# Shaping a nanobody against a barstar-like protein

Let us begin with a tryptophan. It sits on a helix of our target, a barstar domain-containing protein from Planctomycetia, in a largely helical site that mixes acidic and hydrophobic side chains. Every structure and outcome here is a computational prediction, and none comes from an assay.

Here is the target, possibly one domain of the full protein: MDRTTFEINGNSFQDFAGFVAEFNREFVTHVGGKWNGNLDAFNDYLSWTNAHSIIRWSNSAKSRNDLGHDAMADWLSDNLQKCHPSNRPSVHSRLDNAKNKNGPTLFDTLVEIMQMNAEYVTLQLA

And here is our starting nanobody: DVQLQASGGGSVQAGGSLRLSCVASQNILNLYYLGWYRQVPGSQRERVALIYILLIKYAGSVEGRFTISRDNAKNSIYLQMNNLKPEDSAVYYCRARDNGDYWGQGTQVTVSS

The two are predicted to dock like this:
């Protein structure tokens, strides 16, 4: 089955675990993957499309509120010990920023990763 | 605006080594997608080595021979290239991405048989 548009509905989830479930259902399964919320893997899966695709993220303003600095801090904290040692200072810095409500949110980070994969996917926020 | 300046290219015989450097004009501590790409004339730039959020990833053709590293205090990333092969000949570009997409000017690597 060849899909060119994938729908992510911000009204279908309210936290990162919900986004992971939604993104698996709507995108990752269709490109042959299985995603557990690892953001490096998220980056990789975006390049697995057979053709240039559109990801349409509806109700994204709600998602921006749901996936804030606290969500970013939680993700960074959970992954700090899983990172390559040379990346640890960067992860620490981002975690400190997120705890202080500074720097990118988790929503911002997901959007940035999608945007850097523009060769494979076009992100539409609605 | 992040400016990236790549250096360290040159000509070497097969089996040799080179170390590329890329200096950023700003702090790199929070840039996620620092790395090296290469391009042979007439082809698209291809990923060589990237520093992801958690991990470091290499192209299969260079894994075990190339090592990417960073020095946050010097705002620099490096590519140590060992056991060089003629197919490694290319222009090597460093890249950084955050809110913008930034590329270095490139440095030529030429590996002769």
């Amino acid at each position: 089955m060849d899909r060119t548009t994938f729908e992510i509905n911000g009204n279908s989830f309210q936290d990162f675990a919900g986004f992971v479930a939604e993104f698996n259902r709507e995108f990752v399964t269709h490109v042959g993957g299985k995603w557990n919320g690892n953001l490096d893997a998220f980056n990789d899966y975006l390049s697995w499309t057979n053709a240039h695709s559109i990801i349409r993220w509806s109700n994204s303003a709600k998602s921006r509120n749901d996936l804030g600095h606290d969500a970013m801090a939680d993700w960074l904290s959970d992954n700090l010990q899983k990172c390559h040692p040379s990346n640890r200072p960067s992860v620490h810095s981002r975690l400190d920023n997120a705890k202080n409500k500074n720097g990118p949110t988790l929503f911002d980070t997901l959007v940035e990763i999608m945007q850097m994969n523009a060769e494979y996917v076009t992100l539409q926020l609605a | 605006d992040v400016q990236l300046q790549a250096s360290g290219g040159g000509s070497v015989q097969a089996g040799g080594s080179l170390r590329l450097s890329c200096v950023a004009s700003q702090n790199i501590l929070n840039l996620y997608y620092l790395g090296w790409y290469r391009q042979v004339p007439g082809s698209q730039r291809e990923r060589v080595a990237l520093i992801y959020i958690l991990l470091i990833k290499y192209a299969g053709s260079v894994e075990g021979r190339f090592t990417i590293s960073r020095d946050n205090a010097k705002n620099s990333i490096y590519l140590q290239m060992n056991n060089l092969k003629p197919e490694d000949s290319a222009v090597y570009y460093c890249r950084a991405r955050d809110n913008g997409d930034y590329w270095g000017q490139g440095t030529q690597v030429t590996v002769s048989s």

Numbering runs sequentially along each chain, without an antibody scheme. Our tryptophan is the target's Trp75, and the binder's CDR2 loop lies against it and nearby Asp40. CDR1 stretches from the target's Pro89 to Met116, while CDR3 reaches Glu112. At each step, a script mutates the best design so far, which I call the parent sequence.

## 1. Positions 30, 52 and 55

Engineered into the starting design, N30Q, Y52P and L55A are predicted to loosen binding. In CDR1, Gln30 trades a hydrogen bond with the target's Ser93 for a backbone bond to Arg94. In CDR2, Pro52 still touches the target's Asp40 but loses the tyrosine's bonds to Asp44 and Asn87. Ala55 gains a backbone bond to Asn87 as the binder's Ile53 loses its own. Losing the tyrosine may be the cost, though it is not isolated. We keep the parent sequence.

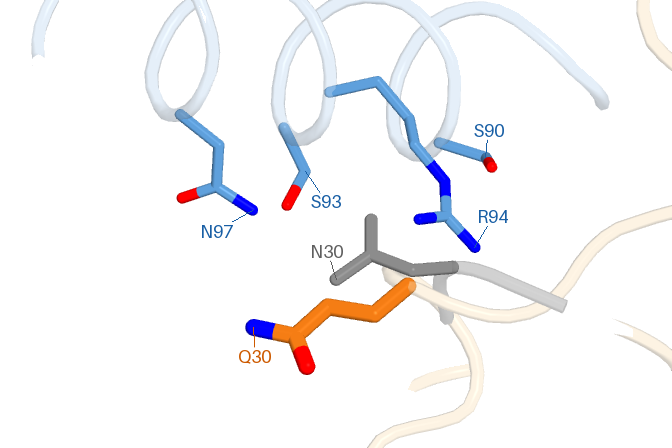
N30Q is shown with the old side chain in gray, the new one in orange, and target residues Ser90, Ser93, Arg94 and Asn97 in blue. In every panel, a dashed line is a polar contact in that particular model; the text follows the consensus of the predictions, so the two can differ.

## 2. Positions 33, 54 and 97

Next we evaluate Y33D, L54D and R97K. This binder is predicted to bind far more weakly than the parent sequence, and it has no reliable placement. Tyr33 had rested on the target's Ile113 and Met116, Leu54 on Trp75 and Cys83, and Arg97 had paired with Glu112. Aspartates plausibly suit those greasy surfaces poorly, but we cannot apportion the blame.

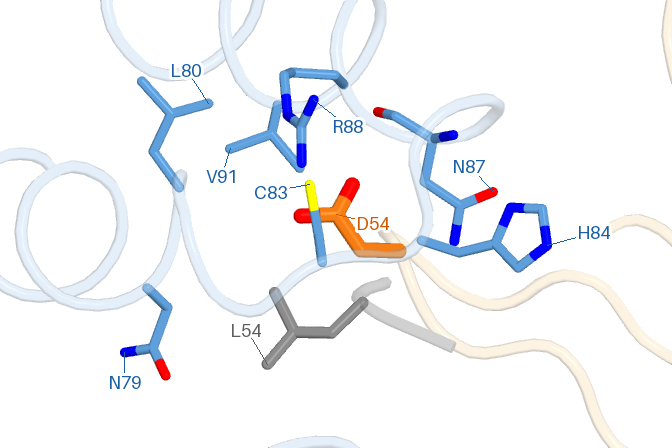
L54D is laid onto the parent's pose, near the target's Asn79, Cys83, His84 and Asn87.

## 3. Position 55

The way I see it, L55M is a gain for predicted binding. Yet leucine and methionine make the same backbone hydrogen bond to the target's Asp40, so the contacts do not explain it. A flexible, unbranched side chain may simply fit CDR2 more comfortably. Met55 joins the parent sequence.

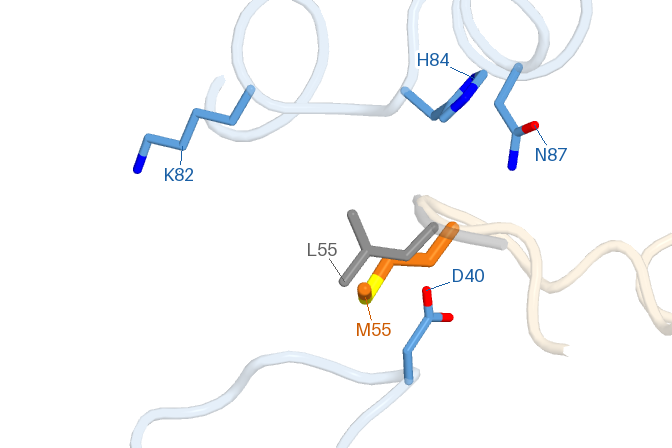
L55M is shown with the target's Asp40, Lys82, His84 and Asn87.

## 4. Positions 97, 98 and 99

With R97K, D98N and N99G in CDR3, predicted affinity goes down. Lys97 stays against the target's Met116 and bonds to its backbone, but lacks arginine's salt bridge to Glu112. Asn98 only grazes that glutamate, as aspartate did, while Gly99 adds a backbone bond to it. The shorter lysine may be responsible, though the mutations come as a group. None is kept.

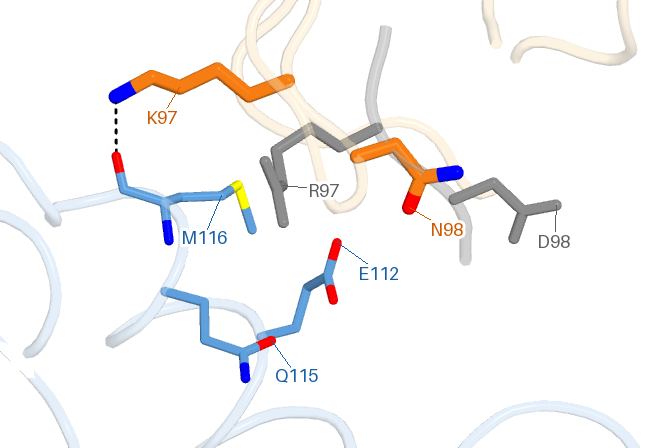
R97K and D98N are shown with the target's Glu112, Gln115 and Met116.

## 5. Position 54

Introduced alone, L54F is predicted to loosen binding greatly, leaving no dependable pose. The binder's Leu54 nestles among the target's Asp40, Trp75, Asn79 and Cys83, while its backbone bonds to Asp40, His84 and Asn87. Phenylalanine is also hydrophobic, so I infer that shape matters: a rigid ring may not fit without displacing that backbone. Leucine stays.

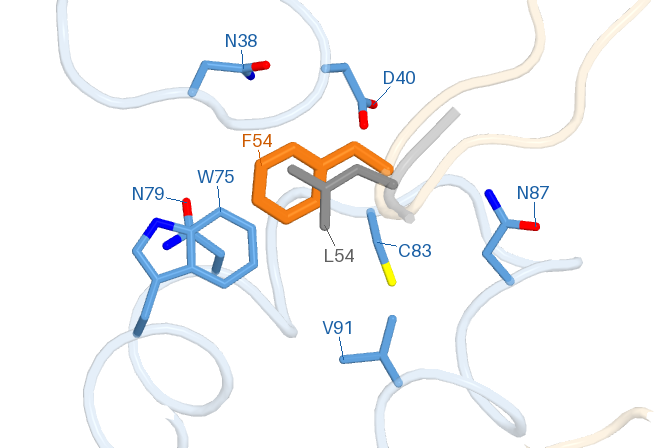
L54F is shown with the target's Asp40, Trp75, Asn79, Cys83 and Asn87.

## 6. Positions 29, 31 and 97

Now take L29W, L31F and R97K. This binder is expected to bind much more weakly, and the model cannot settle on a complex. In the parent sequence, Leu29 lies on the target's Pro89, Ser90 and Ser93, and Leu31 bonds through its backbone to Arg94. Larger rings could crowd CDR1, but Arg97 has changed too, so the cause remains open.

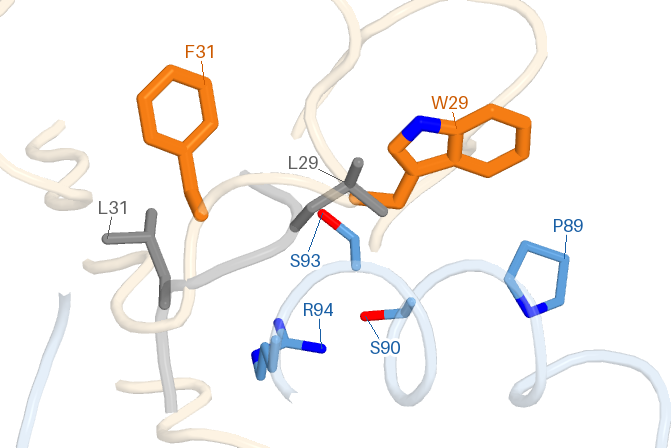
L29W and L31F are shown with the target's Pro89, Ser90, Ser93 and Arg94.

## 7. Position 29

As I read it, L29W by itself is a large loss for predicted binding. Trp29 keeps the backbone bond to the target's Ser90 and still touches Ser93, but no longer packs against Pro89 or Ser90. The indole is probably too bulky to lie along this helix as leucine does. This mutation could suffice to explain the previous step, and we leave it behind.

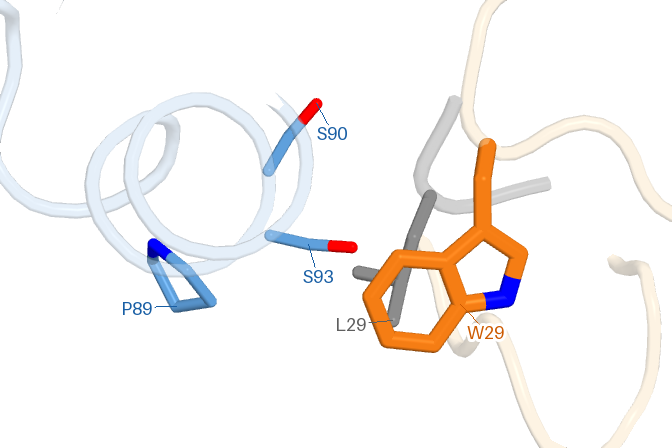
L29W is shown with the target's Pro89, Ser90 and Ser93.

## 8. Positions 31, 32 and 98

For L31F, Y32K and D98N, predicted affinity goes up. Phe31 keeps the backbone bond to the target's Arg94. Tyr32 had lain against Arg94, Pro104 and Thr109, hydrogen-bonding to the threonine; Lys32 instead lies along Thr109 and Met116 and forms a salt bridge with Glu112. Asn98 now rests on that glutamate too.

Adding a positive charge and removing a negative one plausibly suits this acidic spot, though no single mutation can claim the credit. There are trade-offs: the binder's Lys32 and Arg70 sit near the like-charged target Arg94, and its Leu29 and Asn30 lose contacts with Pro89, Ser90 and Ser93. All three mutations carry forward.

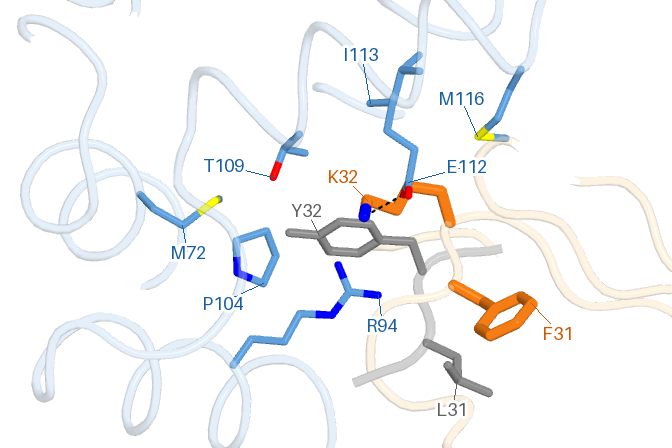
Y32K and L31F are shown with the target's Arg94, Pro104, Thr109, Glu112 and Met116.

## 9. Positions 53 and 56

Built into the parent sequence, I53Q and I56Y are predicted to weaken binding sharply, with no trustworthy pose. The binder's Ile53 had leaned on the target's Trp75, and Ile56 on His84. Both rings offer faces that suit aliphatic side chains, so a polar amide or a bulky phenol may fit poorly. We retain both isoleucines.

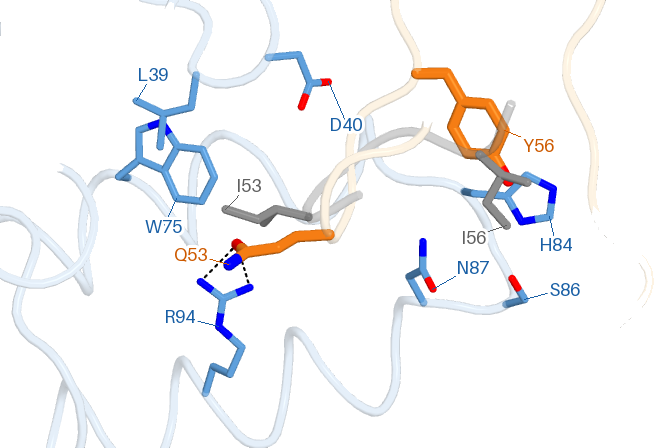
I53Q and I56Y are shown with the target's Leu39, Asp40, Trp75 and His84.

## 10. Positions 55, 97 and 98

We turn to M55L, R97K and N98D. This binder is computed to bind far more weakly and finds no convincing orientation. In the parent sequence, Met55 touches the target's Asp40, Arg97 packs against Met116 and bonds to its backbone, and Asn98 meets Glu112. Undoing step 3 and returning an acid beside that glutamate may both hurt, while lysine's share is unknown. We keep none.

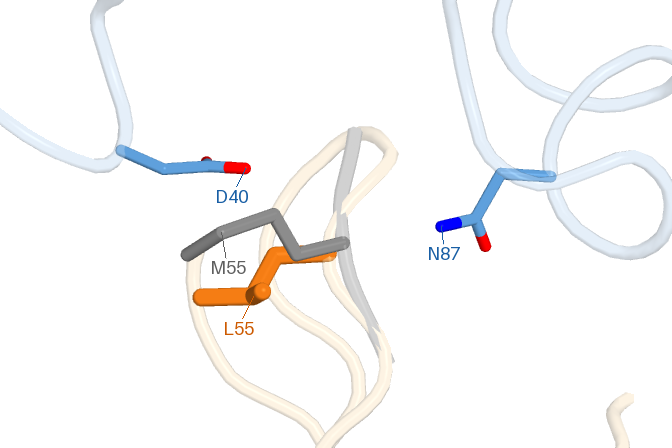
M55L is laid onto the parent's pose, beside the target's Asp40 and Asn87.

## 11. Positions 55 and 56

To my eye, M55Y with I56N is a loss for predicted binding. Tyr55 keeps the backbone bond to the target's Asp40 and reaches Cys83, but gives up packing on Asp40 and the bond to Asn87. Asn56 exchanges packing on His84 for hydrogen bonds to Ser86 and Asn87. New polar contacts, which must compete with water, apparently do not repay what is lost. The parent sequence stands.

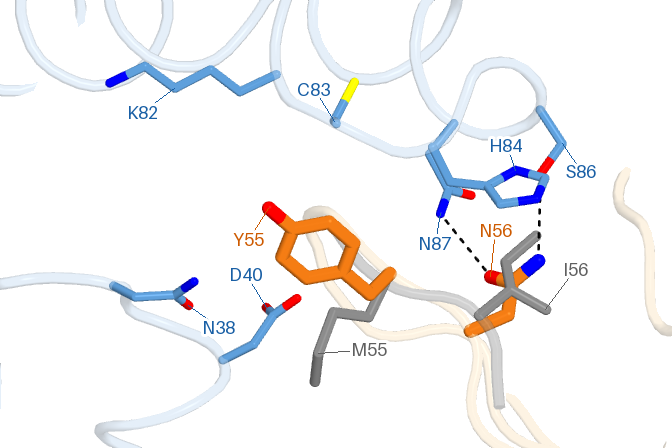
M55Y and I56N are shown with the target's Asp40, Cys83, His84, Ser86 and Asn87.

## 12. Positions 55 and 98

With M55F and N98Q, expected affinity falls steeply, and the binder cannot be placed with confidence. Phenylalanine replaces the flexible methionine by the target's Asp40, and glutamine lengthens the amide by Glu112. Either could disturb the fit, although tyrosine at 55 still allowed a pose, so ring size alone is an incomplete explanation. Both are dropped.

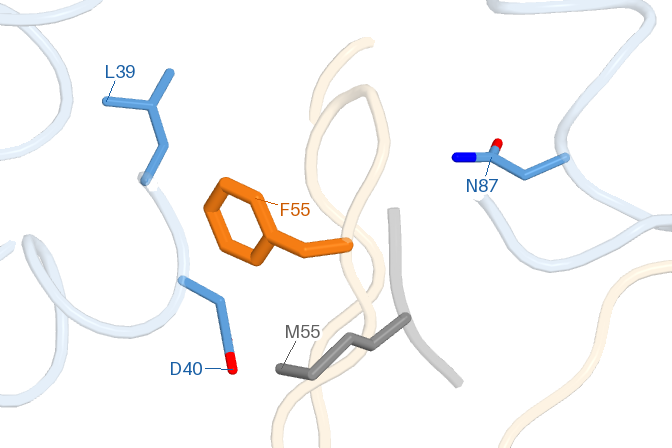
M55F is shown with the target's Leu39, Asp40 and Asn87.

## 13. Position 99

Placed in the parent sequence, N99G is predicted to preserve binding. The binder's Asn99 only brushes the target's Glu112, Gln115 and Met116, and glycine still skims Glu112 and Met116. Some hydrogen bonds shift in the other loops, with no net benefit. This side chain seems to contribute little, and Asn99 stays.

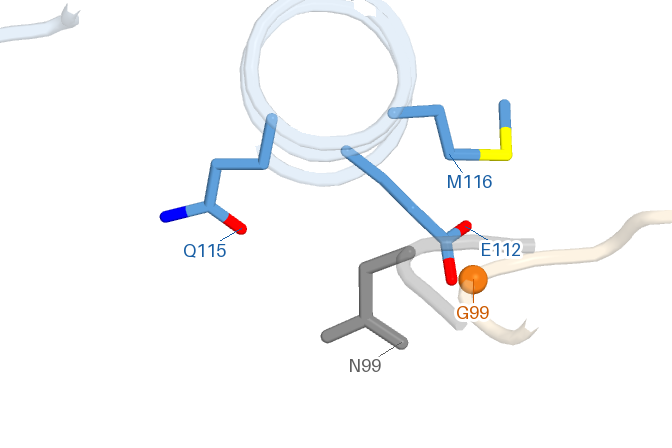
N99G is shown with the target's Glu112, Gln115 and Met116.

## 14. Position 56

Now we evaluate I56Q. This binder is predicted to bind much more weakly, without a credible pose. Because the mutation stands alone, it suggests that the binder's nonpolar contact with the target's His84 matters. That fits the setbacks involving tyrosine and asparagine here, although those had companions. We discard it.

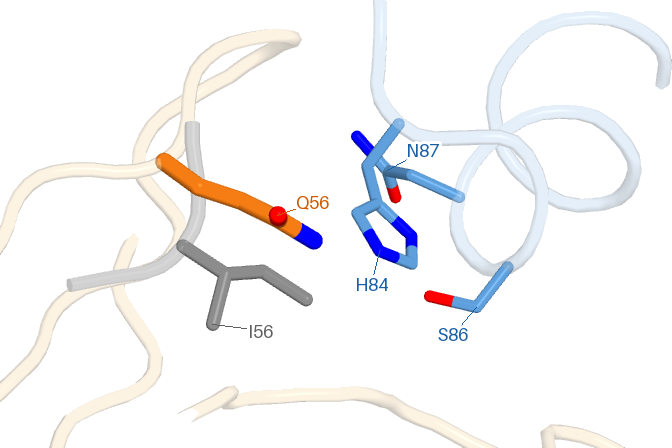
I56Q is shown with the target's His84, Ser86 and Asn87.

## 15. Position 53

The way I read it, I53D is a heavy loss for predicted binding, and no reliable complex emerges. The binder's Ile53 rests on the target's Trp75 and bonds through its backbone to Asp40. Aspartate would remove a hydrophobic contact and bring acid near acid. Since glutamine also featured in a large loss, I suspect polarity matters beyond charge. Ile53 remains.

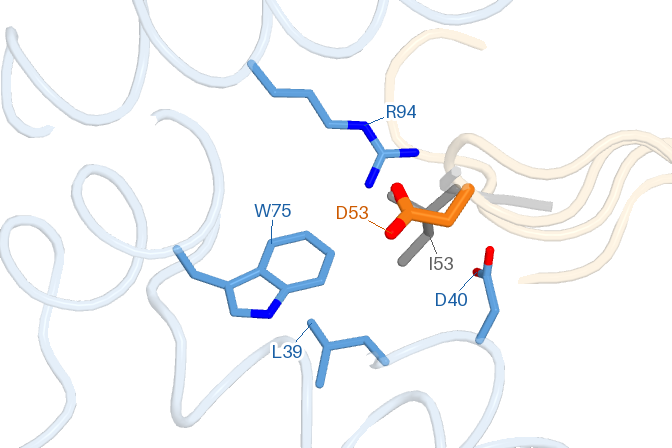
I53D is laid onto the parent's pose, near the target's Leu39, Asp40, Trp75 and Arg94.

## 16. Positions 33 and 56

For Y33F and I56L, predicted affinity rises. In the parent sequence, Tyr33 touches only the target's Met116, whereas Phe33 also reaches Asn43 and Ile113. Leu56 keeps the contact with His84. Elsewhere, the binder's Leu29 regains Pro89 and Ser90, while Met55 loses some contact with Asp40 and Asn87. Shedding the hydroxyl may let the ring settle onto a mostly nonpolar patch, but leucine could contribute too. Both mutations are kept.

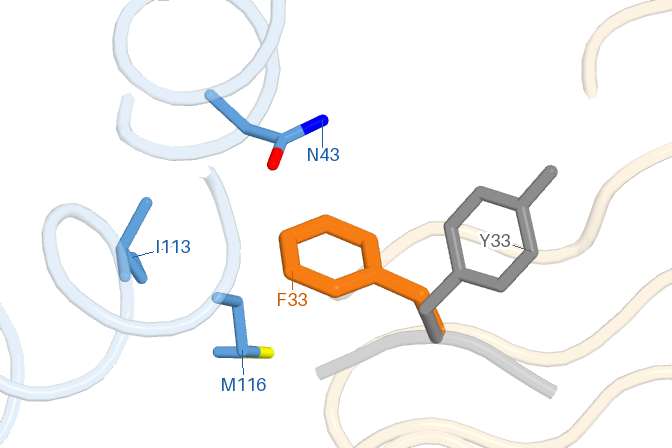
Y33F is shown with the target's Asn43, Ile113 and Met116.

## What this target asks of a binder

The best design carries L31F, Y32K, Y33F, L55M, I56L and D98N. It has a confidently modelled interface and is predicted to bind far better than the start.

Its sequence is: DVQLQASGGGSVQAGGSLRLSCVASQNILNFKFLGWYRQVPGSQRERVALIYILMLKYAGSVEGRFTISRDNAKNSIYLQMNNLKPEDSAVYYCRARNNGDYWGQGTQVTVSS

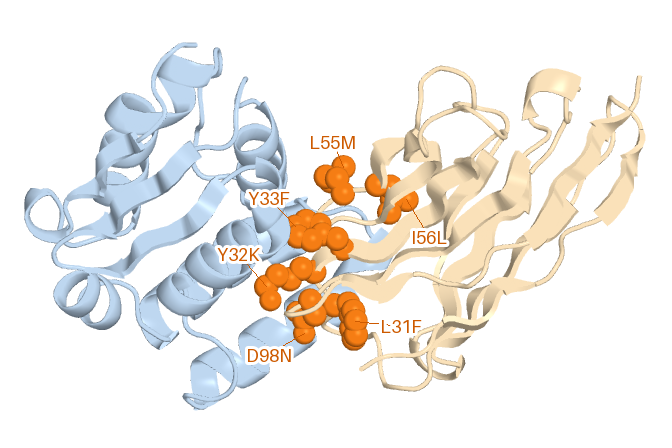
The whole final complex shows the target in pale blue, the binder in pale orange, and side chains that differ from the start as orange spheres.

The predictions favor an aliphatic CDR2: Ile53 and Leu54 against the target's Trp75, methionine at 55, and leucine or isoleucine at 56 against His84. This loop's backbone bonds to the target's Asp40, His84 and Asn87, while the binder's Tyr52 and Lys57 engage Asp44.

In CDR1, they favor Leu29 on the target's Pro89 helix and, with less certain individual credit, Phe31, Lys32 paired with the target's Glu112, and Phe33 on Ile113 and Met116. In CDR3, they lean toward neutral Asn98 and toward Arg97, although lysine there is never tested alone. Position 99 tolerates glycine.

The clearest things to avoid, on these predictions, are tryptophan at binder position 29, aspartate at 53, phenylalanine at 54 and glutamine at 56. This target appears to want closely fitting nonpolar side chains, with positive charges placed beside its acids.